Engineer: What surface of the target does this binder cover?

Analyst: A patch of helices and loops, rich in charged side chains, on the RGS domain of chicken Regulator of G-protein signaling 4. The binder is a nanobody. All structures and binding changes here come from computer prediction rather than laboratory measurement.

Engineer: Here are the sequences, each numbered sequentially, with no antibody numbering scheme.

Target: SLENLIHHDRGLAAFRAFLKSEYSEENIEFWVSCEDYKKTKSPAKLSTKARKIYDEFISVQATKEVNLDSCTREKTSHNMLEPTLSCFDEAQRKIFTLMEKDSYRRFLKSPYLDLVS

Starting nanobody: QVQLVESGGGVVQAGGSLRLSCAASGSDYRIYVMAWYRQAPGNVRRLVAAIKTSGGETNYEDSVRGRFTISRDNAENTVSLQMNSLKPEDTAIYYCNVMAYYTETLGRYISWGQGTQVTVSS

This is the structural model for those sequences.
């Protein structure tokens, strides 16, 4: 499964390389950044870390904009007013589902799968 | 659907320059990569240059690096390829390519232009 793949170093690296070949590595980078964000122990750091992720991946000016629908993008934007540990959870879940239904299927048929061994 | 209109091809002498342009139109999609590919007679279609719409990161085939420049205009729906120091081996049909996703379903969508001939004579 995609979940098993991206929880192992070799699996994640192979999948990231595949997504790079399809110009969509932002999706997995966003997912990984959200996982790291949720490990934040200091409440004082939440706002700064959330803003960095938002600006890099979600903002209309983002340098690594991910494929999100406008509704989810707007909800995530509202969460930035007072960020919590869960502020990216919906966006992260939707990006995971997108990769699972689309990119992951192609990855399994690609030579990049050989890198996981 | 994304519709692509290419222009700027033609015949030029070695050492000359050409600028290809491609305009994308349509609704219900969001483009994330614009690119140029080329196909010489008897060969497969190969990437020449690509540009990401977010952040503007570019990628070039080694043989054109330093001679060709891909860029987007301010409208974000037109991509250009400035081709300098042209060589006979650059002769090919050049195709505009976009990678996009549908705004409703977020599914991936790839579209191709009809191609424009570039001929470099010695």
């Amino acid at each position: 499964s995609l979940e098993n793949l991206i929880h192992h170093d070799r699996g994640l690296a192979a999948f990231r390389a595949f997504l790079k070949s399809e110009y969509s590595e932002e999706n997995i980078e966003f997912w990984v950044s959200c996982e790291d964000y949720k490990k934040t122990k200091s409440p004082a750091k939440l706002s700064t870390k959330a803003r960095k992720i938002y600006d890099e991946f979600i903002s209309v000016q983002a340098t690594k904009e991910v494929n999100l629908d406008s509704c989810t993008r707007e909800k995530t934007s509202h969460n930035m007013l007072e960020p919590t540990l869960s502020c990216f959870d919906e966006a992260q879940r939707k990006i995971f589902t997108l990769m699972e239904k689309d990119s992951y299927r192609r990855f399994l048929k690609s030579p990049y799968l050989d890198l996981v061994s | 659907q994304v519709q692509l209109v290419e222009s700027g091809g033609g015949v030029v002498q070695a050492g000359g320059s050409l600028r290809l342009s491609c305009a994308a139109s349509g609704s219900d999609y969001r483009i994330y990569v614009m690119a140029w590919y080329r196909q010489a007679p008897g060969n497969v279609r190969r990437l020449v240059a690509a540009i990401k719409t977010s952040g503007g990161e570019t990628n070039y085939e080694d043989s054109v690096r330093g001679r060709f420049t891909i860029s987007r205009d301010n409208a974000e729906n037109t991509v250009s390829l400035q081709m300098n120091s042209l060589k006979p081996e650059d002769t090919a049909i050049y195709y505009c390519n976009v990678m996009a996703y549908y705004t409703e379903t977020l599914g991936r969508y790839i579209s191709w232009g009809q191609g424009t001939q570039v001929t470099v004579s010695s």

What does Tyr32Leu do in the binder's CDR1 loop?

Analyst: Tyr32 rests against the target's Tyr23. The candidate is a far poorer predicted binder and cannot be placed reliably on the target. In this sequence, the aromatic contact may help hold it in position.

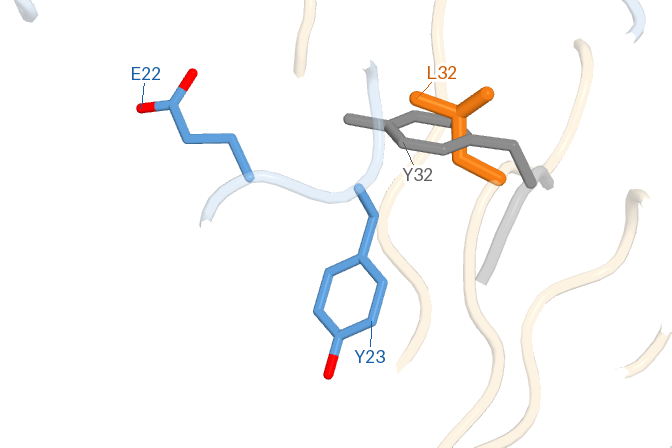
Tyr32Leu near target Glu22 and Tyr23, with the old side chain gray, the new one orange and target residues blue. The close-ups each come from a single predicted structure, whose polar contacts are dashed; only those that persist from model to model count as bonds in the text.

Engineer: What about Tyr101Arg with Leu106Gly, in CDR3?

Analyst: Both original residues lie against the target's Asn67, and Leu106 also covers Leu68 and Asp69. Predicted binding is sharply reduced. No dependable arrangement emerges, and this pair cannot tell us which mutation is responsible.

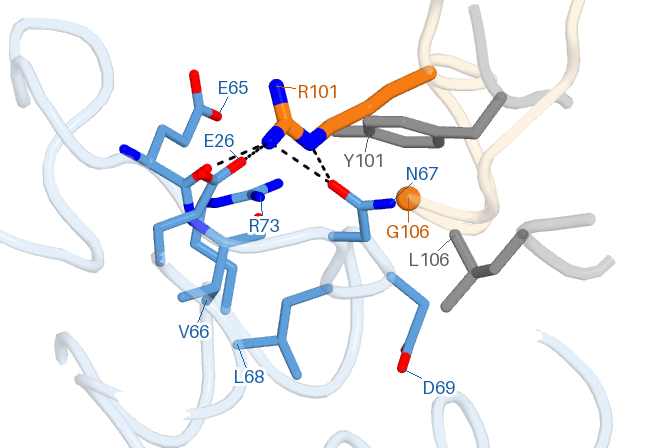
Tyr101Arg and Leu106Gly beside target Glu65 to Asp69 and Arg73.

Engineer: And Tyr101Asn alone?

Analyst: That removes the ring lying against the target's Asn67. It is predicted to be very damaging, again leaving the binder's position uncertain. A short amide probably cannot replace tyrosine's broad surface.

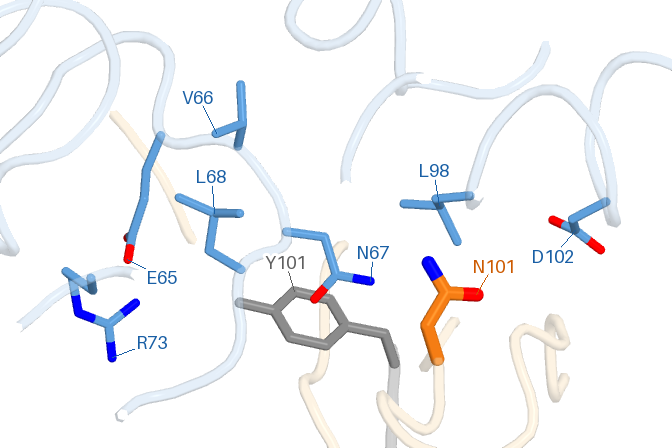
Tyr101Asn with target Glu65, Asn67 and Arg73.

Engineer: How do Ala50Val and Glu57Tyr fare together in CDR2?

Analyst: Ala50 touches the target's Tyr23, while Glu57 sits near the like-charged Glu25. This is a better predicted binder and becomes the parent sequence. Val50 keeps the Tyr23 contact, and Tyr57 grazes the same ring. Reduced repulsion or a snugger fit could explain the gain, but the two are not separated.

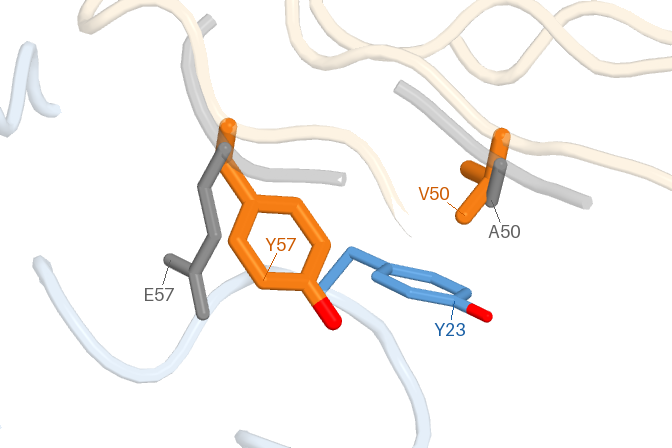
Ala50Val and Glu57Tyr around target Tyr23.

Engineer: What does Leu106Gly do by itself on that parent?

Analyst: Here Leu106 lies against the target's Leu68 and Asp69. Predicted binding is improved, and the mutation is carried forward. Gly106 only brushes the target, but the binder's Tyr101 gains a hydrogen bond to Glu65, and its Thr103 backbone bonds to Ser70. Although binder Arg108 loses its packing against target Arg106, removing the leucine seems to let CDR3 settle more favorably.

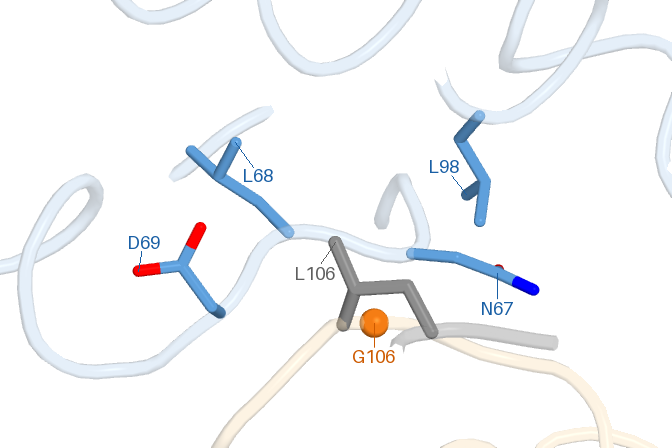
Leu106Gly near target Asn67, Leu68, Asp69 and Leu98.

Engineer: What happens with Ser54Ala, in CDR2?

Analyst: Ser54 sits against the target's Thr63. The mutation is predicted to be tolerated, with about the same result, and the parent sequence stays. Alanine keeps that contact, suggesting the hydroxyl adds little at this stage.

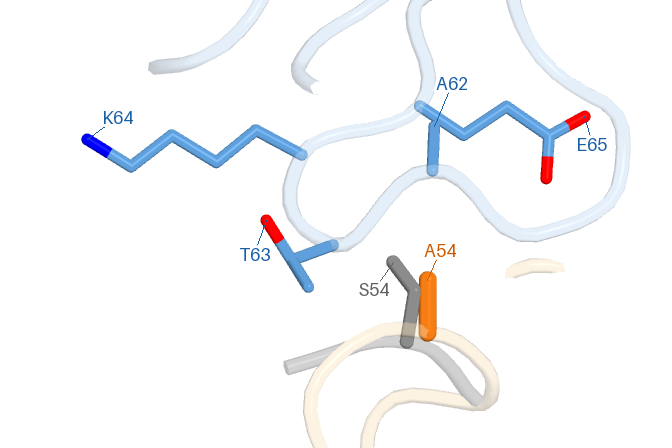
Ser54Ala beside target Ala62 to Glu65.

Engineer: And Ser54Arg with Tyr101Asp?

Analyst: Ser54 touches the target's Thr63, while Tyr101 covers Asn67 and hydrogen-bonds to Glu65 and Arg73. The candidate is less likely to bind, by the model, and is set aside. Arg54 forms a salt bridge with Glu65 and Asp101 bonds to Asn67, but the binder's Arg30 loses its own Glu65 bridge and Thr103 lets go of Ser70. The new contacts apparently fail to repay those losses.

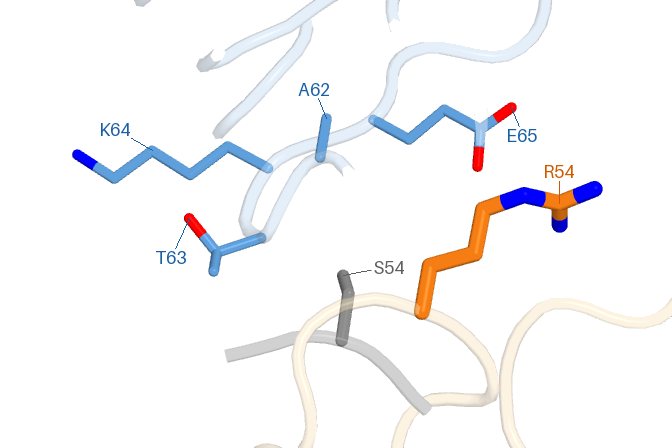
Ser54Arg next to target Ala62 to Glu65.

Engineer: How about Arg30Ser in CDR1, together with Val50Ile?

Analyst: Arg30 makes a salt bridge with the target's Glu65, despite lying near the positive Arg73, and Val50 touches Tyr23. Predicted binding is greatly reduced. Ile50 still meets Tyr23, whereas Ser30 has no lasting contact. The lost bridge is the likelier cause, though isoleucine may contribute.

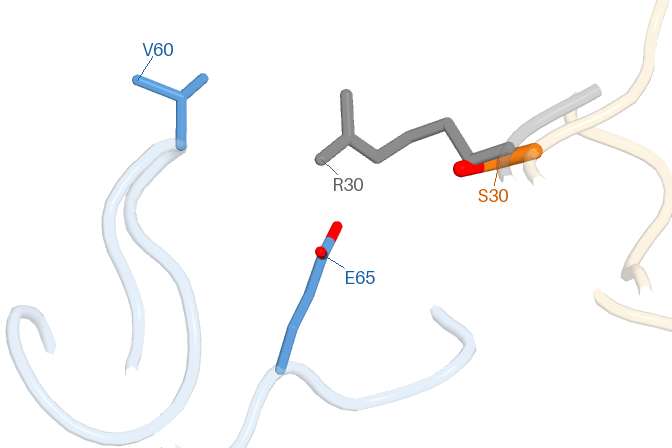
Arg30Ser with target Val60 and Glu65.

Engineer: What do Lys52Thr in CDR2 and Thr103Arg in CDR3 do?

Analyst: Lys52 pairs with the target's Glu26, and Thr103 bonds through its backbone to Ser70. Together the mutations are predicted to be strongly damaging. Thr52 touches Tyr23 but has no charge to offer Glu26, and Arg103 retains only part of the Ser70 bonding. Either loss could matter.

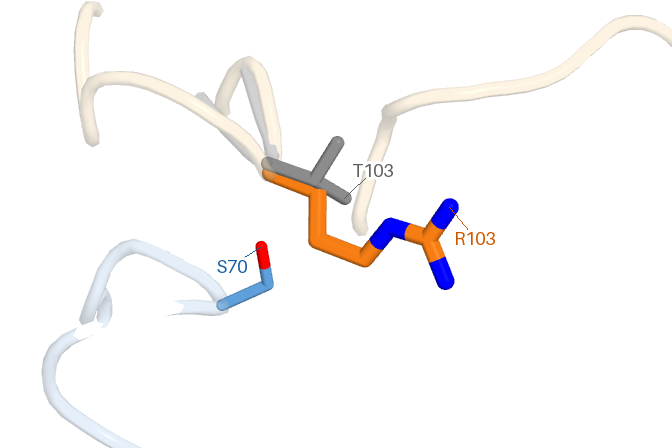
Thr103Arg beside target Ser70.

Engineer: What if the current parent takes Tyr32Leu with Ala100Ser in CDR3?

Analyst: Tyr32 now only skims the target's Tyr23 and Asn67, and Ala100 has no consistent target contact. The candidate is more likely to bind, by the model, and becomes the parent sequence. Leu32 rests against Glu65, while Ser100 stays off the target. The binder's Gly106 backbone gains a hydrogen bond to Asn67, and its Met99 leaves Tyr23.

Engineer: Why does that differ from Tyr32Leu in the starting nanobody?

Analyst: Perhaps the tyrosine has become dispensable now that it scarcely reaches Tyr23. Ser100 could also be influencing the loop's shape, so neither mutation can claim the gain alone.

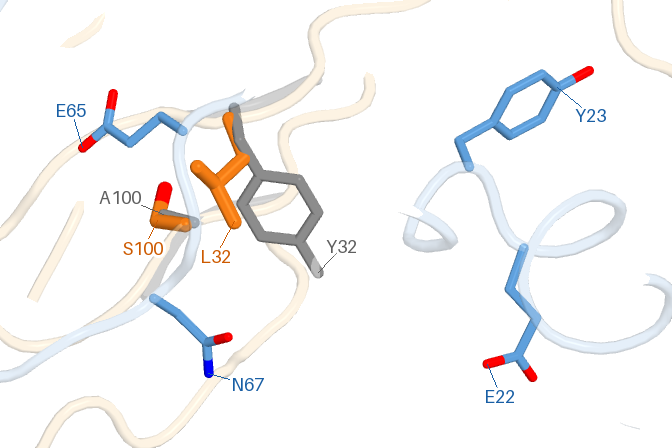
Tyr32Leu and Ala100Ser near target Glu22, Tyr23, Glu65 and Asn67.

Engineer: What about Tyr57Met with Thr103Val?

Analyst: Tyr57 now lies against the target's Tyr23, and Thr103 holds Ser70 through its backbone. This is a much poorer predicted binder, with no trustworthy placement. It gives up both an aromatic ring and a hydroxyl, and their effects cannot be untangled.

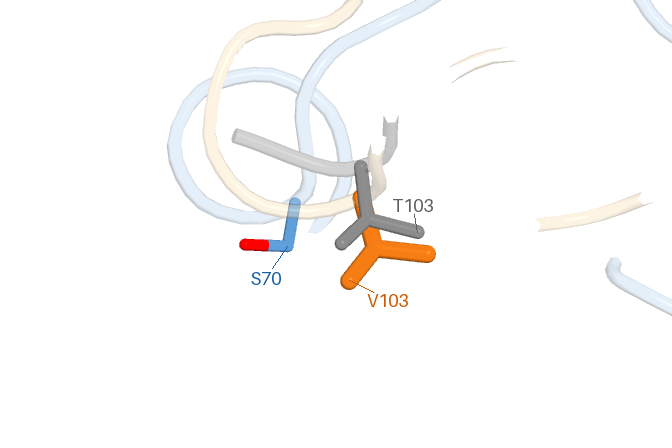
Thr103Val beside target Ser70.

Engineer: And Arg30Ala alone?

Analyst: Arg30 bridges to the target's Glu65 and hydrogen-bonds to the Val60 backbone. By the model, the candidate is far less likely to bind, and it finds no clear position. As with serine, a short neutral side chain cannot make the bridge, which supports arginine as an anchor.

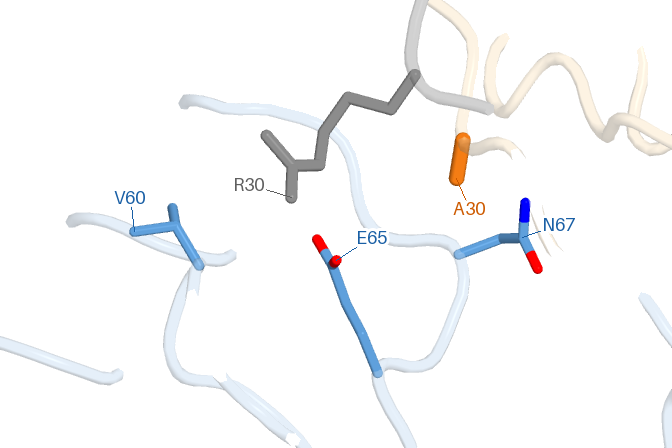
Arg30Ala with target Val60, Glu65 and Asn67.

Engineer: What does Thr103Ala do?

Analyst: Thr103 uses its backbone to bond with the target's Ser70. Predicted binding is severely reduced, and the complex becomes uncertain. The contacts alone do not explain this, since alanine has the same backbone atoms. Threonine may help shape the loop, which would also fit the arginine and valine candidates.

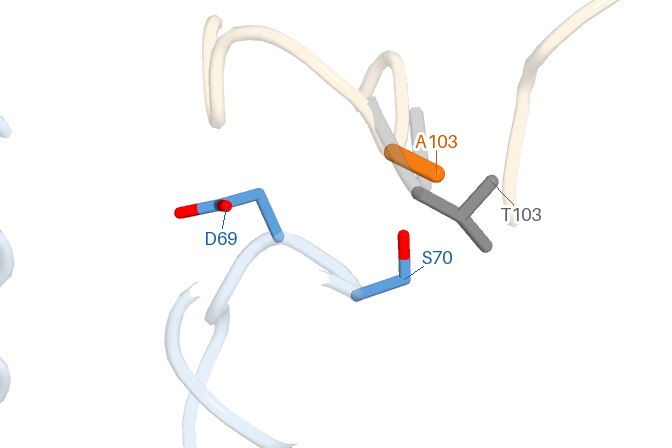
Thr103Ala near target Asp69 and Ser70.

Engineer: How does Gly106Gln fare?

Analyst: The Gly106 backbone hydrogen-bonds to the target's Asn67. The mutation is predicted to be highly damaging, with no reliable fit to inspect. Since glycine also outperforms leucine, this spot probably needs either little bulk or glycine's backbone freedom.

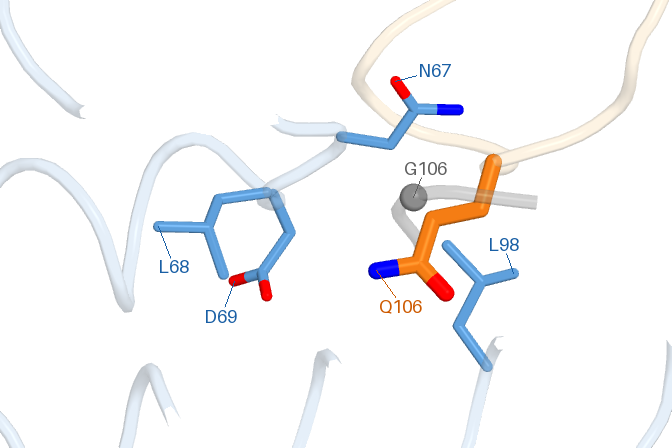
Gly106Gln near target Asn67, Leu68, Asp69 and Leu98.

Engineer: And Lys52His?

Analyst: Lys52 runs along the target's Tyr23 and forms salt bridges with Glu25 and Glu26. The result is a far poorer predicted binder whose placement is unresolved. Histidine is shorter and mostly uncharged, so, like threonine, it probably cannot satisfy this acidic pair.

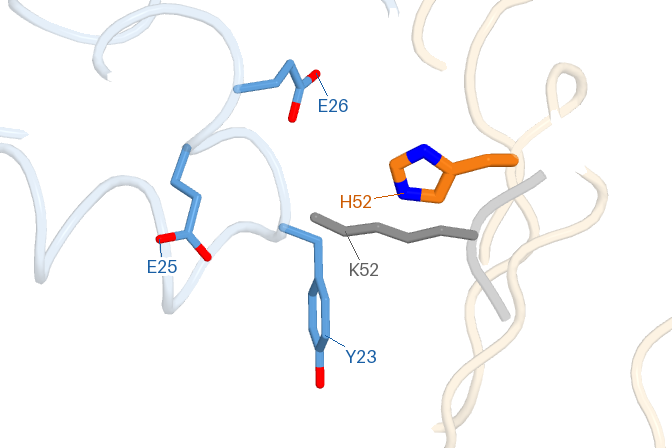
Lys52His with target Tyr23, Glu25 and Glu26.

Engineer: What happens with Ser54Gly?

Analyst: Ser54 touches the target's Thr63 and now hydrogen-bonds to its backbone. Predicted binding is markedly reduced. Gly54 makes only glancing contact with Ala62 and Thr63. Alanine is tolerated in an earlier parent, so the cause may be lost packing or a looser loop more than the missing hydroxyl.

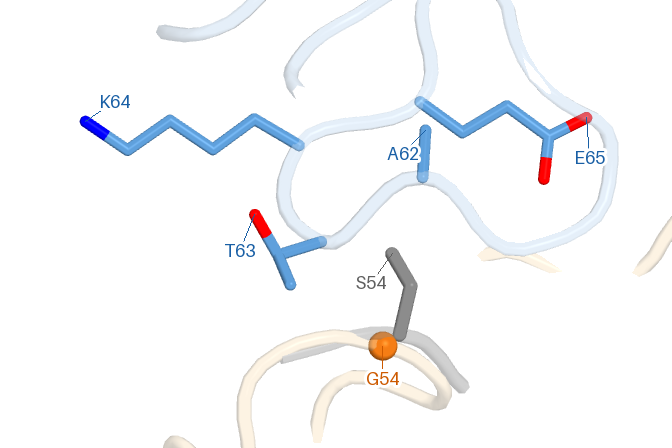
Ser54Gly beside target Ala62 to Glu65.

Engineer: What about Gly107Glu, in CDR3?

Analyst: Gly107 just brushes the target's Leu98. The mutation is predicted to be advantageous and is kept. Glu107 lies against the target's Lys101 and forms a salt bridge with it, while the binder's Ser54 gains a hydrogen bond to the Glu65 backbone. The likely benefit is a new charge pair from a position that offered little before.

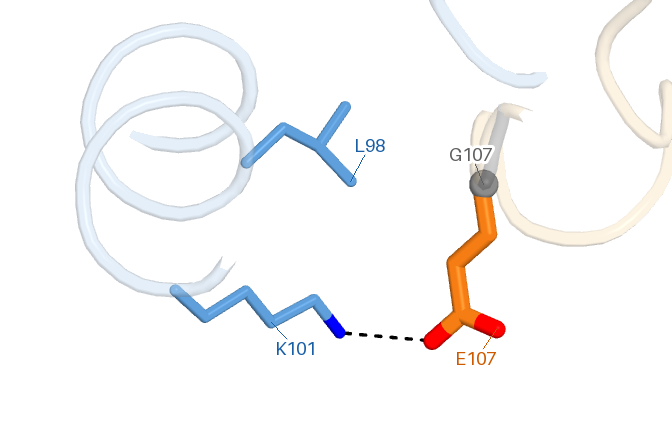
Gly107Glu with target Leu98 and Lys101.

Engineer: Which design comes out best overall?

Analyst: That one, carrying Tyr32Leu, Ala50Val, Glu57Tyr, Ala100Ser, Leu106Gly and Gly107Glu. It is a far better predicted binder than the starting nanobody, and its interface is modelled with confidence.

Final nanobody: QVQLVESGGGVVQAGGSLRLSCAASGSDYRILVMAWYRQAPGNVRRLVAVIKTSGGYTNYEDSVRGRFTISRDNAENTVSLQMNSLKPEDTAIYYCNVMSYYTETGERYISWGQGTQVTVSS

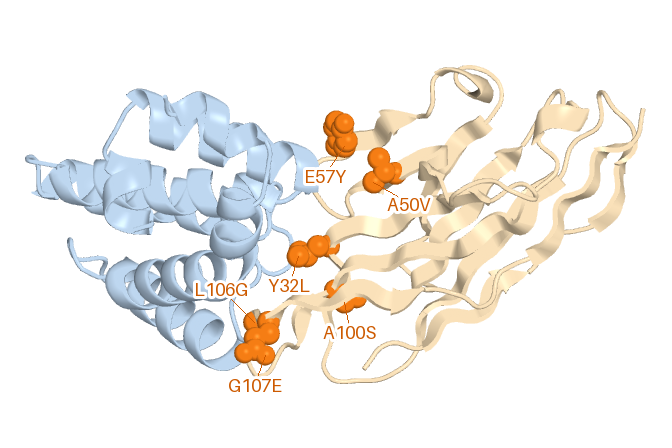
The final complex, with the target pale blue, the binder pale orange and side chains that differ from the start shown as orange spheres.

Engineer: So what does this target want from a binder?

Analyst: The predictions favor long, charged side chains facing opposite charges: binder Arg30 at target Glu65, Lys52 at Glu25 and Glu26, and Glu107 at Lys101. The binder's Arg108 also bridges to Glu22 and Asp102, though no candidate tests it. Around the target's Tyr23, they favor Val50 and Tyr57, supported only as a pair.

Along the target stretch from Thr63 to Arg73, they favor close fit and hydrogen bonding from the binder: a small side chain at 54, tyrosine at 101, threonine at 103 and glycine at 106. Leu32 suits the later design alongside Ser100, but is predicted to be damaging alone at the start.

The predictions argue against removing the positive charges at binder positions 30 and 52, replacing Tyr101 or Thr103, putting glycine at 54, or adding bulk at 106. A new salt bridge is also no guarantee of improvement when established contacts are lost along with it.